Scientist: An aspartate on a loop of our target, a DUF1822 family protein from Cyanobacteriota, faces a cluster of arginines on an antibody Fv.

The target is: MRRVKVKTELDNLTLLELFWTEPIIDTKSGYSCYEITDESNVVLKFGVDIIQQSVQLDVRVADNPLITLSYEDIEYIDIVDEAQGKFAFSFSPPDSNLDTNVQIQLRPKIKISGATLTS

The starting design is: VH: QVQLQQSGPRLVRPSQTLSLTCAISGDSTGGDKPRKSWIRQSPSRGLEWLGRTSFSFPWTNYYAVSVKSRITVNPDTSRNQFTLQLNSVTPEDTALYYCARTEYDIPLPRVLVYWGQGTLVTVSS VL: QSALTQPASVSGSPGQSITISCTGTSSDIGGSDYVSWYQQHPDKAPKVLLYDVSERLSGVSSRFSGSKSGNTASLTISGLQAEDQADYHCSSKYGRTRLVFGGGTKLTVL

In silico complex, binder last:
Amino acid sequence: MRRVKVKTELDNLTLLELFWTEPIIDTKSGYSCYEITDESNVVLKFGVDIIQQSVQLDVRVADNPLITLSYEDIEYIDIVDEAQGKFAFSFSPPDSNLDTNVQIQLRPKIKISGATLTS
Amino acid sequence: QVQLQQSGPRLVRPSQTLSLTCAISGDSTGGDKPRKSWIRQSPSRGLEWLGRTSFSFPWTNYYAVSVKSRITVNPDTSRNQFTLQLNSVTPEDTALYYCARTEYDIPLPRVLVYWGQGTLVTVSS
Amino acid sequence: QSALTQPASVSGSPGQSITISCTGTSSDIGGSDYVSWYQQHPDKAPKVLLYDVSERLSGVSSRFSGSKSGNTASLTISGLQAEDQADYHCSSKYGRTRLVFGGGTKLTVL
């Protein structure tokens, strides 16, 4: 597991190693978007804004959007397994002293899971 | 060049809602990304950060613990503005209120680079 | 009361160096290097001088420097000038998502 600081260490090479694709700039949001389709035709789009330290997750199936989640103050991304495209990050909901950890696996099938961590 | 212009009433009665507006000009980029904050200043407490806008979903805004039960900060992207509402005010809420914003093009999301002119709000009967 | 403790006032003569302290806890000053300093002249809004403990915003004189040790951050002004007479405020990240300010320090240039 390798911890990558978003402000200073997160770059296109790191995200290429996870997503195996180049980003596309979403001109409406300003995110650099990395998109992957798994073997079940589930599509994950991961938007990164290094300047604002924010990320967005979008999930769709058959062009039907199912999930949109947006996160701010993402200081680190933890690379768990590059071959499976496993990574994680943490955020703090408003009015909470607890951190929520979001874990993503890209391959062979997209999995998204969460856990609450005591700060 | 980015400029912040504040407006709103300067006198509010106890138990009422304090409402202020901050209008942003000179910025054609960034949209909702730059973080927009309200800060107040009083002789007894100095500068006090009250809260900021957010685009995190499903969560919206972050507020200081001291006011979180009474405060709302609302963006109005169509008018390039954001507002403060502070409910159930008391004389302890008398202060000079500022709006402030971060820079979009520099990775300083916690640094308040642009400030409004300030609005002295008095809470009194 | 403010979340971060600063001396209420400091003074110095032209050409001297002065230091303003800002003390917090492991939840703010001690928890990260996201510490900023603001200068405020009378009847004006604060203006950022330093960020990330020691980094100067573009256009800020090199006479302004910053440091941090444990739960205390410091602003040092060398070669004190009359125009430096102002209030100085520190701020820090609090937890992950919030900001806090110090109570402010009035600098008088004698």

Colleague: That is target Asp73, in an acidic patch with Glu72 and Glu75. HC and LC mark the antibody's heavy and light chains, each numbered sequentially. All structures and outcomes here are computed rather than measured, so they may be mistaken.

Scientist: What happens with HC P109L, in CDR-H3?

Colleague: Predicted binding is greatly reduced. HC Pro109 only grazes target Ile51, Gln52 and Gln53, and the leucine variant has no reliable pose. Such light contacts don't explain the loss.

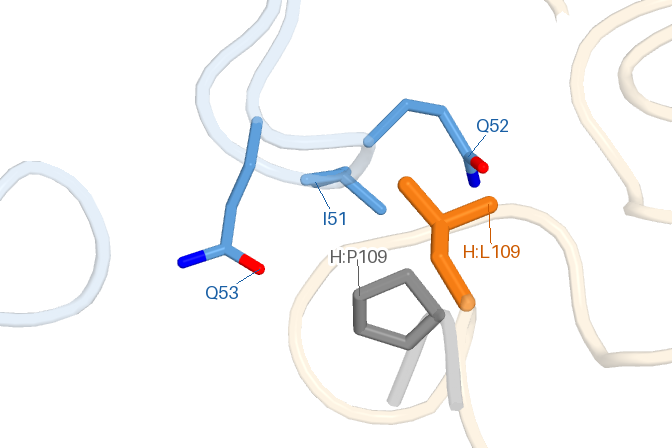
HC P109L is overlaid on the earlier pose near target Ile51, Gln52 and Gln53, with the old side chain gray, the new one orange and target residues blue. Only one of the repeated predictions is pictured each time, with dashes for its possible hydrogen bonds; the text goes by what most predictions agree on, which may be fewer bonds.

Scientist: And LC R96K, in CDR-L3?

Colleague: The modelled interface deteriorates. LC Arg96 hydrogen bonds to target Ser92 and the backbones of Asp73 and Ser90, and rests against Phe91. The variant cannot be placed with confidence. Lysine keeps the charge, so arginine's broad, flat hydrogen-bonding tip probably matters.

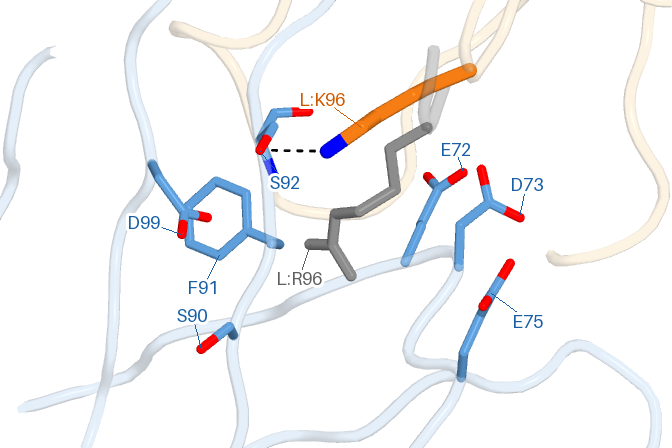
LC R96K is shown with target Asp73, Ser90, Phe91 and Ser92.

Scientist: What about HC F55N, in CDR-H2?

Colleague: It sharply reduces predicted binding. HC Phe55 lies against target Ser54 and Glu72, and its backbone hydrogen bonds to that glutamate. Asparagine yields no dependable pose, perhaps because a small polar group cannot support the loop as the ring does.

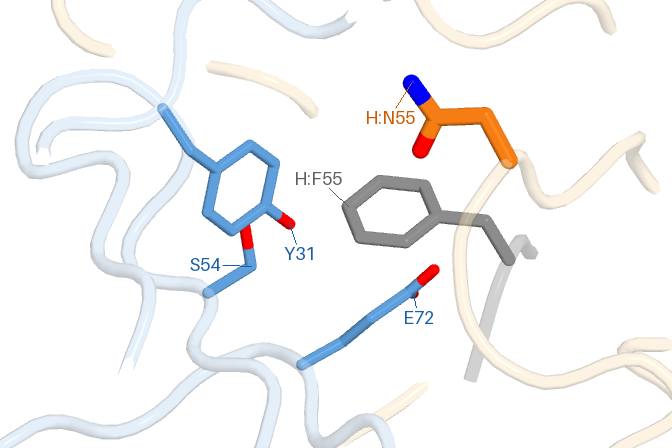
HC F55N appears beside target Tyr31, Ser54 and Glu72.

Scientist: How does HC K33L, in CDR-H1, fare?

Colleague: The modelled interface deteriorates badly. HC Lys33 forms a salt bridge with target Asp49, hydrogen bonds to the Ser29 backbone and leans on Tyr31 and Gln52. The variant's placement is uncertain, but leucine can supply neither polar interaction, which is the likely cost.

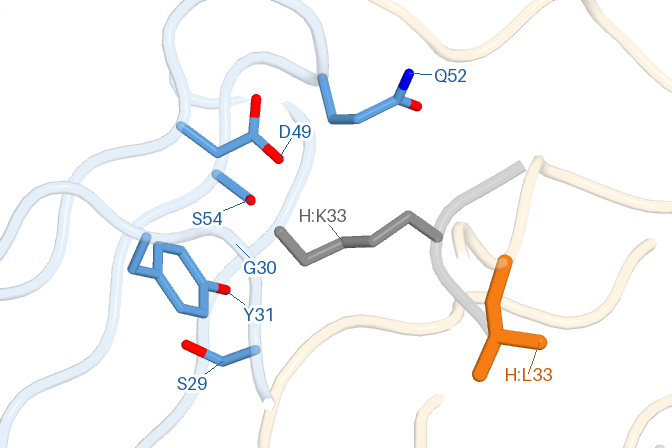
HC K33L is overlaid on the earlier pose with target Ser29, Tyr31, Asp49 and Gln52.

Scientist: What does HC R110M do in CDR-H3?

Colleague: Predicted binding is reduced. HC Arg110 makes salt bridges to target Asp73 and Glu75 and a hydrogen bond to Gln53. No clear pose emerges with methionine, which is long but neutral and presumably suits the acidic patch less well. The start remains the best design so far.

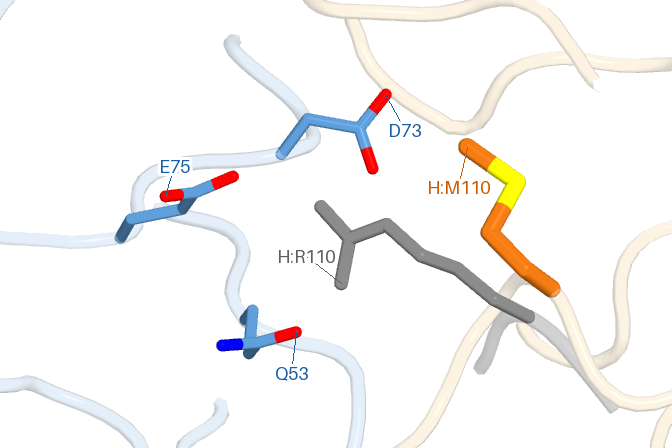
HC R110M is overlaid on the earlier pose with target Gln53, Asp73 and Glu75.

Scientist: And HC E103A, in the same loop?

Colleague: The modelled interface improves. HC Glu103 hardly reaches target Gln52, whereas the alanine hydrogen bonds to it through the backbone. HC Ser56 loses its backbone bond to target Glu72. Removing a negative charge near an acidic surface may help, or the smaller residue may let the loop settle. This replacement is kept.

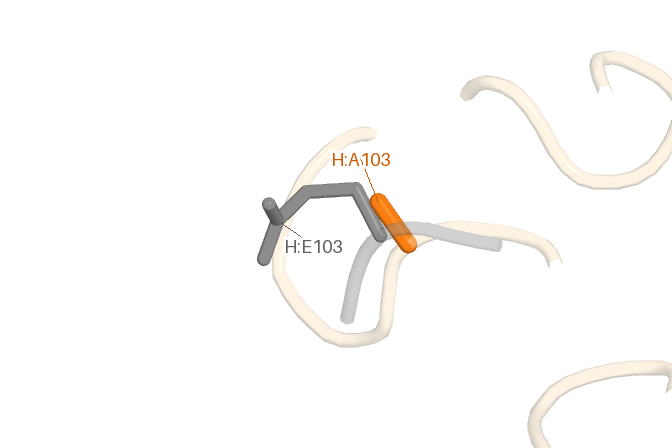
HC E103A is shown with no target residue close enough to draw.

Scientist: What comes of adding HC P58K, in CDR-H2?

Colleague: Predicted binding is improved. The proline just brushes target Leu69, while the lysine lies against target Ser70. HC Ser56 gains hydrogen bonds to target Tyr31 and Ser54, and the HC Lys33 backbone gains one to target Gln52. In exchange, HC Ser54 loses its bond to target Glu72, and HC Phe55 its packing against target Ser54 and Glu72. The lysine makes no salt bridge, so the benefit may come from freeing the backbone of proline's constraint. The best design so far now carries both replacements.

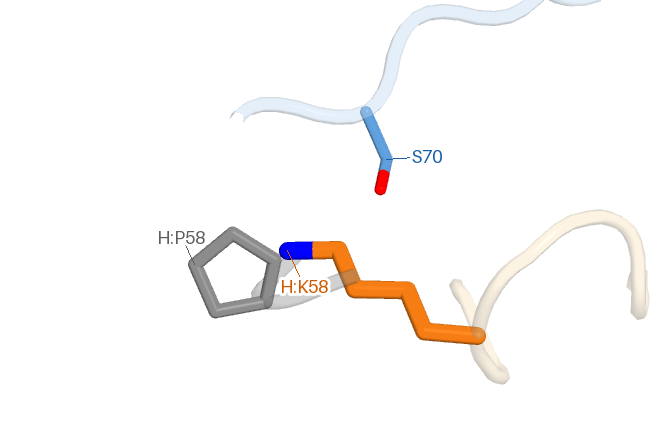
HC P58K is shown with target Ser70, the old binder overlaid on the new pose.

Scientist: How does HC P109L behave on this background?

Colleague: This time the modelled interface improves. Where proline skims the surface, leucine settles against target Gln52 and Gln53. HC Ser56 gains a hydrogen bond to target Asp49 and contact with Gln52, and HC Phe57 now meets target Asp49. Hydrogen bonds from HC Arg35 to the target Gln52 backbone and from HC Tyr104 to target Asp49 disappear, as does contact between LC Tyr34 and target Glu75.

The same replacement was very costly in the starting design, so HC E103A, HC P58K or both may position the loops to accommodate leucine. It joins them in the best design so far.

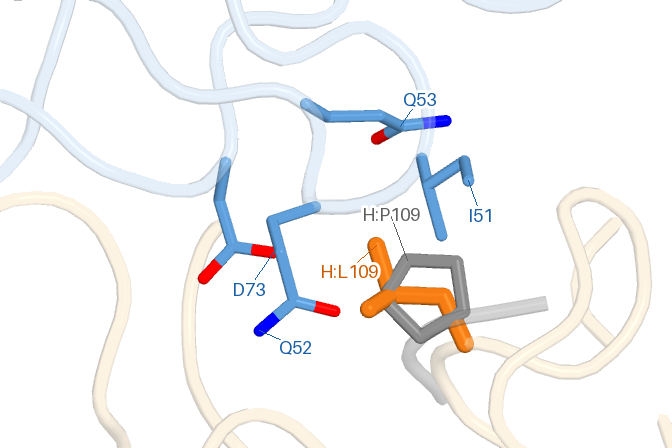
HC P109L appears with target Ile51, Gln52, Gln53 and Asp73.

Scientist: What about LC R96S?

Colleague: Predicted binding is strongly reduced. LC Arg96 now forms a salt bridge with target Asp99 and stretches along Asp73, Ser90, Phe91 and Ser92. The variant has no trustworthy pose, and serine probably lacks both the reach and the charge for this spot.

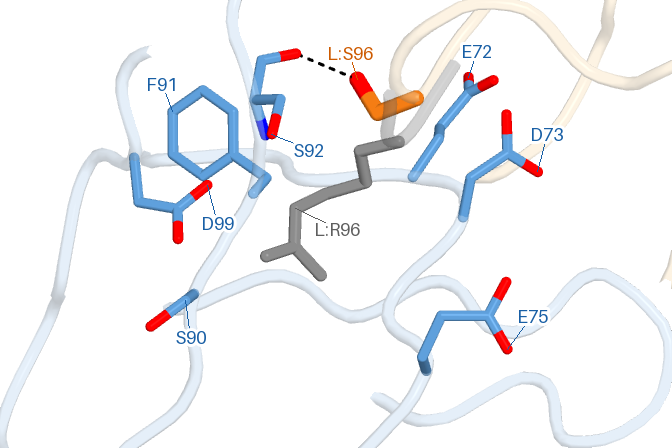
LC R96S is shown with target Asp73, Ser90, Phe91, Ser92 and Asp99.

Scientist: And HC F55D?

Colleague: The modelled interface deteriorates severely. By now HC Phe55 makes only a backbone hydrogen bond to target Gln52, and the variant's pose is unresolved, so the contacts don't explain this. As with asparagine, the loop may miss the ring's support, and aspartate also brings negative charge near target Glu72.

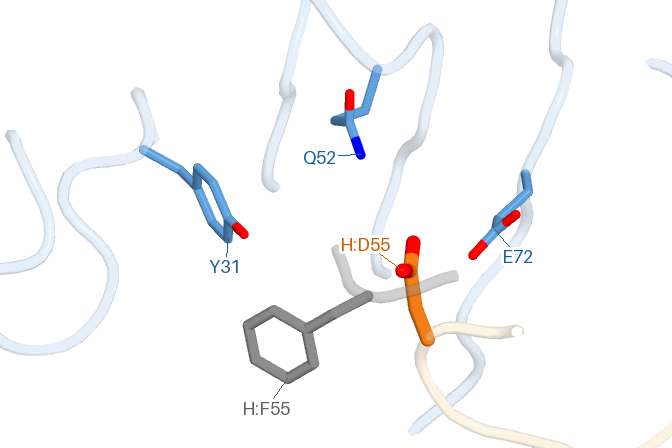
HC F55D is overlaid on the earlier pose with target Tyr31, Gln52 and Glu72.

Scientist: How does LC T97R, in CDR-L3, turn out?

Colleague: It greatly reduces predicted binding. LC Thr97 sits against target Asp73. Arginine would complement that charge, yet the variant finds no convincing pose. There may be too little room for another large positive side chain between LC Arg96 and LC Arg98.

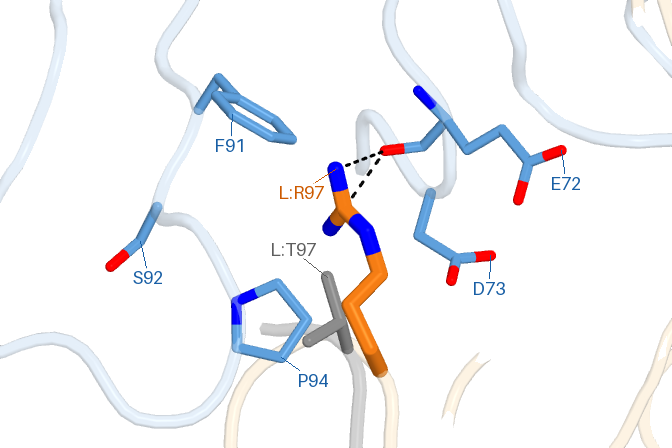
LC T97R appears with target Glu72, Asp73, Phe91, Ser92 and Pro94.

Scientist: What happens with HC S56R, in CDR-H2?

Colleague: Predicted binding is much reduced. HC Ser56 hydrogen bonds to target Asp49 and Ser54, bonds through its backbone to target Tyr31, and touches Gln52. The arginine variant cannot be positioned reliably, which suggests that this snug polar site fits a small hydroxyl better than a long charged chain.

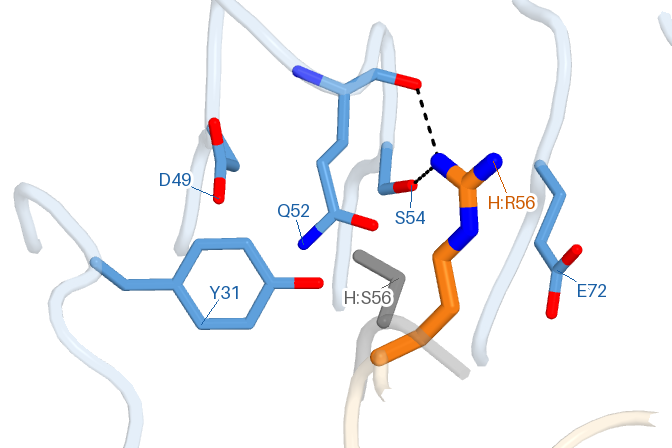
HC S56R is shown among target Tyr31, Asp49, Gln52, Ser54 and Glu72.

Scientist: And HC R110Y?

Colleague: The modelled interface deteriorates sharply. In the best design so far, HC Arg110 has a salt bridge to target Asp73 and a hydrogen bond to Gln53. Tyrosine offers just a hydrogen bond to Asp73. HC Arg35 and HC Arg52 also lose their salt bridges to target Glu72. New hydrogen bonds, from HC Tyr62 to target Glu72 and HC Tyr104 to target Asp49, apparently cannot compensate.

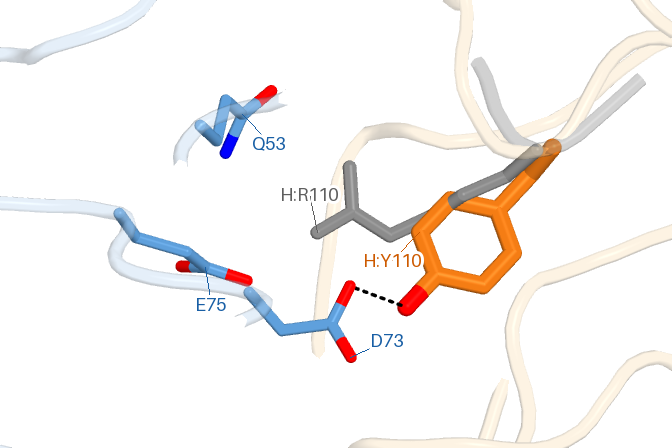
HC R110Y appears beside target Gln53, Asp73 and Glu75.

Scientist: What does HC F57H do in CDR-H2?

Colleague: Predicted binding is heavily reduced. HC Phe57 covers a stretch of target strands, touching Tyr31, Gly47, Val48, Asp49, Ser54, Val55 and Gln56. The variant's pose is uncertain. Histidine is aromatic too, but it is smaller and more polar, and probably fills that surface poorly.

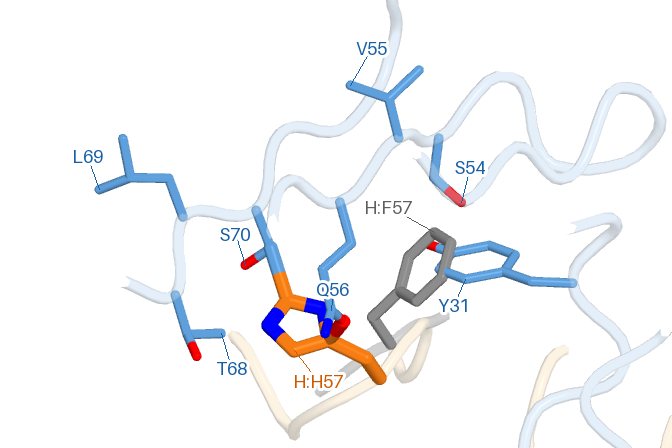
HC F57H is shown with target Tyr31, Ser54, Val55 and Gln56.

Scientist: How about HC R35E, in CDR-H1?

Colleague: The modelled interface deteriorates greatly. HC Arg35 forms salt bridges with target Glu72 and Asp73, and no reliable pose remains with glutamate. Reversing the charge likely turns attraction into repulsion.

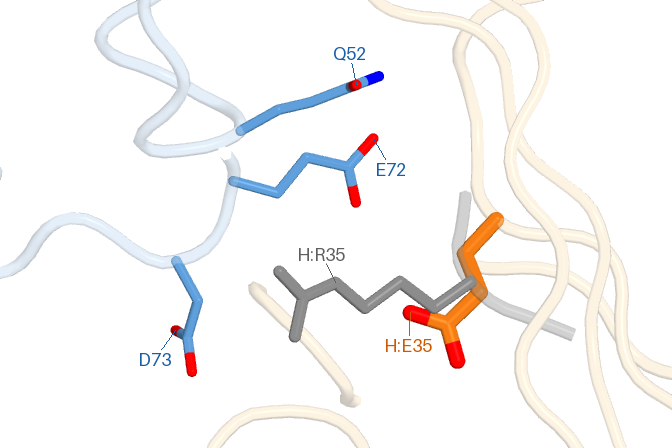
HC R35E appears with target Gln52, Glu72 and Asp73.

Scientist: And HC R110F?

Colleague: It reduces predicted binding. Phenylalanine only grazes target Asp73, giving up arginine's salt bridge there and its hydrogen bond to Gln53. HC Pro107 gains contact with target Ile51, but HC Arg35 and HC Arg52 again lose their bridges to target Glu72. Methionine, tyrosine and phenylalanine all point to a need for positive charge here, though the contacts don't show why tyrosine fares worst.

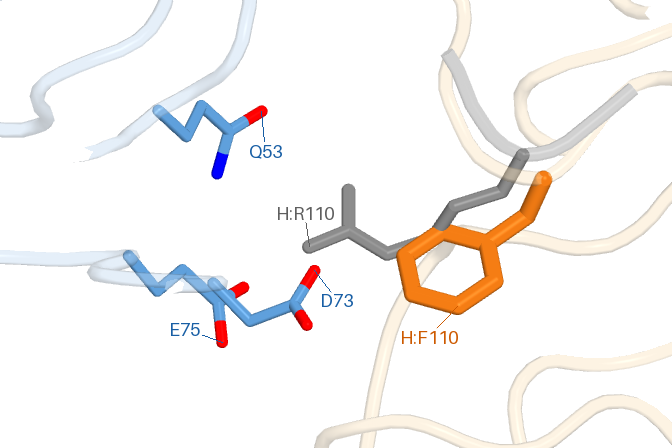
HC R110F is shown beside target Gln53, Asp73 and Glu75.

Scientist: Which design is best overall?

Colleague: The one with HC E103A, P58K and P109L. Its predicted binding is greatly improved over the start, with moderate confidence in the modelled interface.

Its sequence is: VH: QVQLQQSGPRLVRPSQTLSLTCAISGDSTGGDKPRKSWIRQSPSRGLEWLGRTSFSFKWTNYYAVSVKSRITVNPDTSRNQFTLQLNSVTPEDTALYYCARTAYDIPLLRVLVYWGQGTLVTVSS VL: QSALTQPASVSGSPGQSITISCTGTSSDIGGSDYVSWYQQHPDKAPKVLLYDVSERLSGVSSRFSGSKSGNTASLTISGLQAEDQADYHCSSKYGRTRLVFGGGTKLTVL

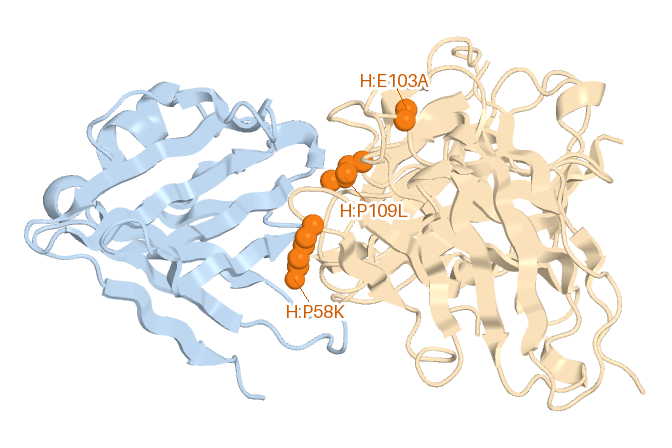
The whole final complex shows the target in pale blue and the binder in pale orange, with side chains that differ from the start as orange spheres.

Scientist: So what does this target want from a binder?

Colleague: The predictions favor well-placed positive charges: HC Arg35, Arg52 and Arg110 at the patch around target Glu72 and Asp73, HC Lys33 at target Asp49, and LC Arg96 reaching target Asp99. In CDR-H2 they favor phenylalanine at HC 55, a small hydrogen-bonding serine at HC 56 and a hydrophobic ring at HC 57 over the target's strands. They also prefer alanine to glutamate at HC 103 and lysine to proline at HC 58. With those in place, they favor leucine at HC 109 against target Gln52 and Gln53.

They argue against neutralizing or reversing the interface's positive charges, making those phenylalanines polar, or shortening LC Arg96, even to lysine. They also disfavor arginine at HC 56 and LC 97, where fit appears to count for more than a matching charge.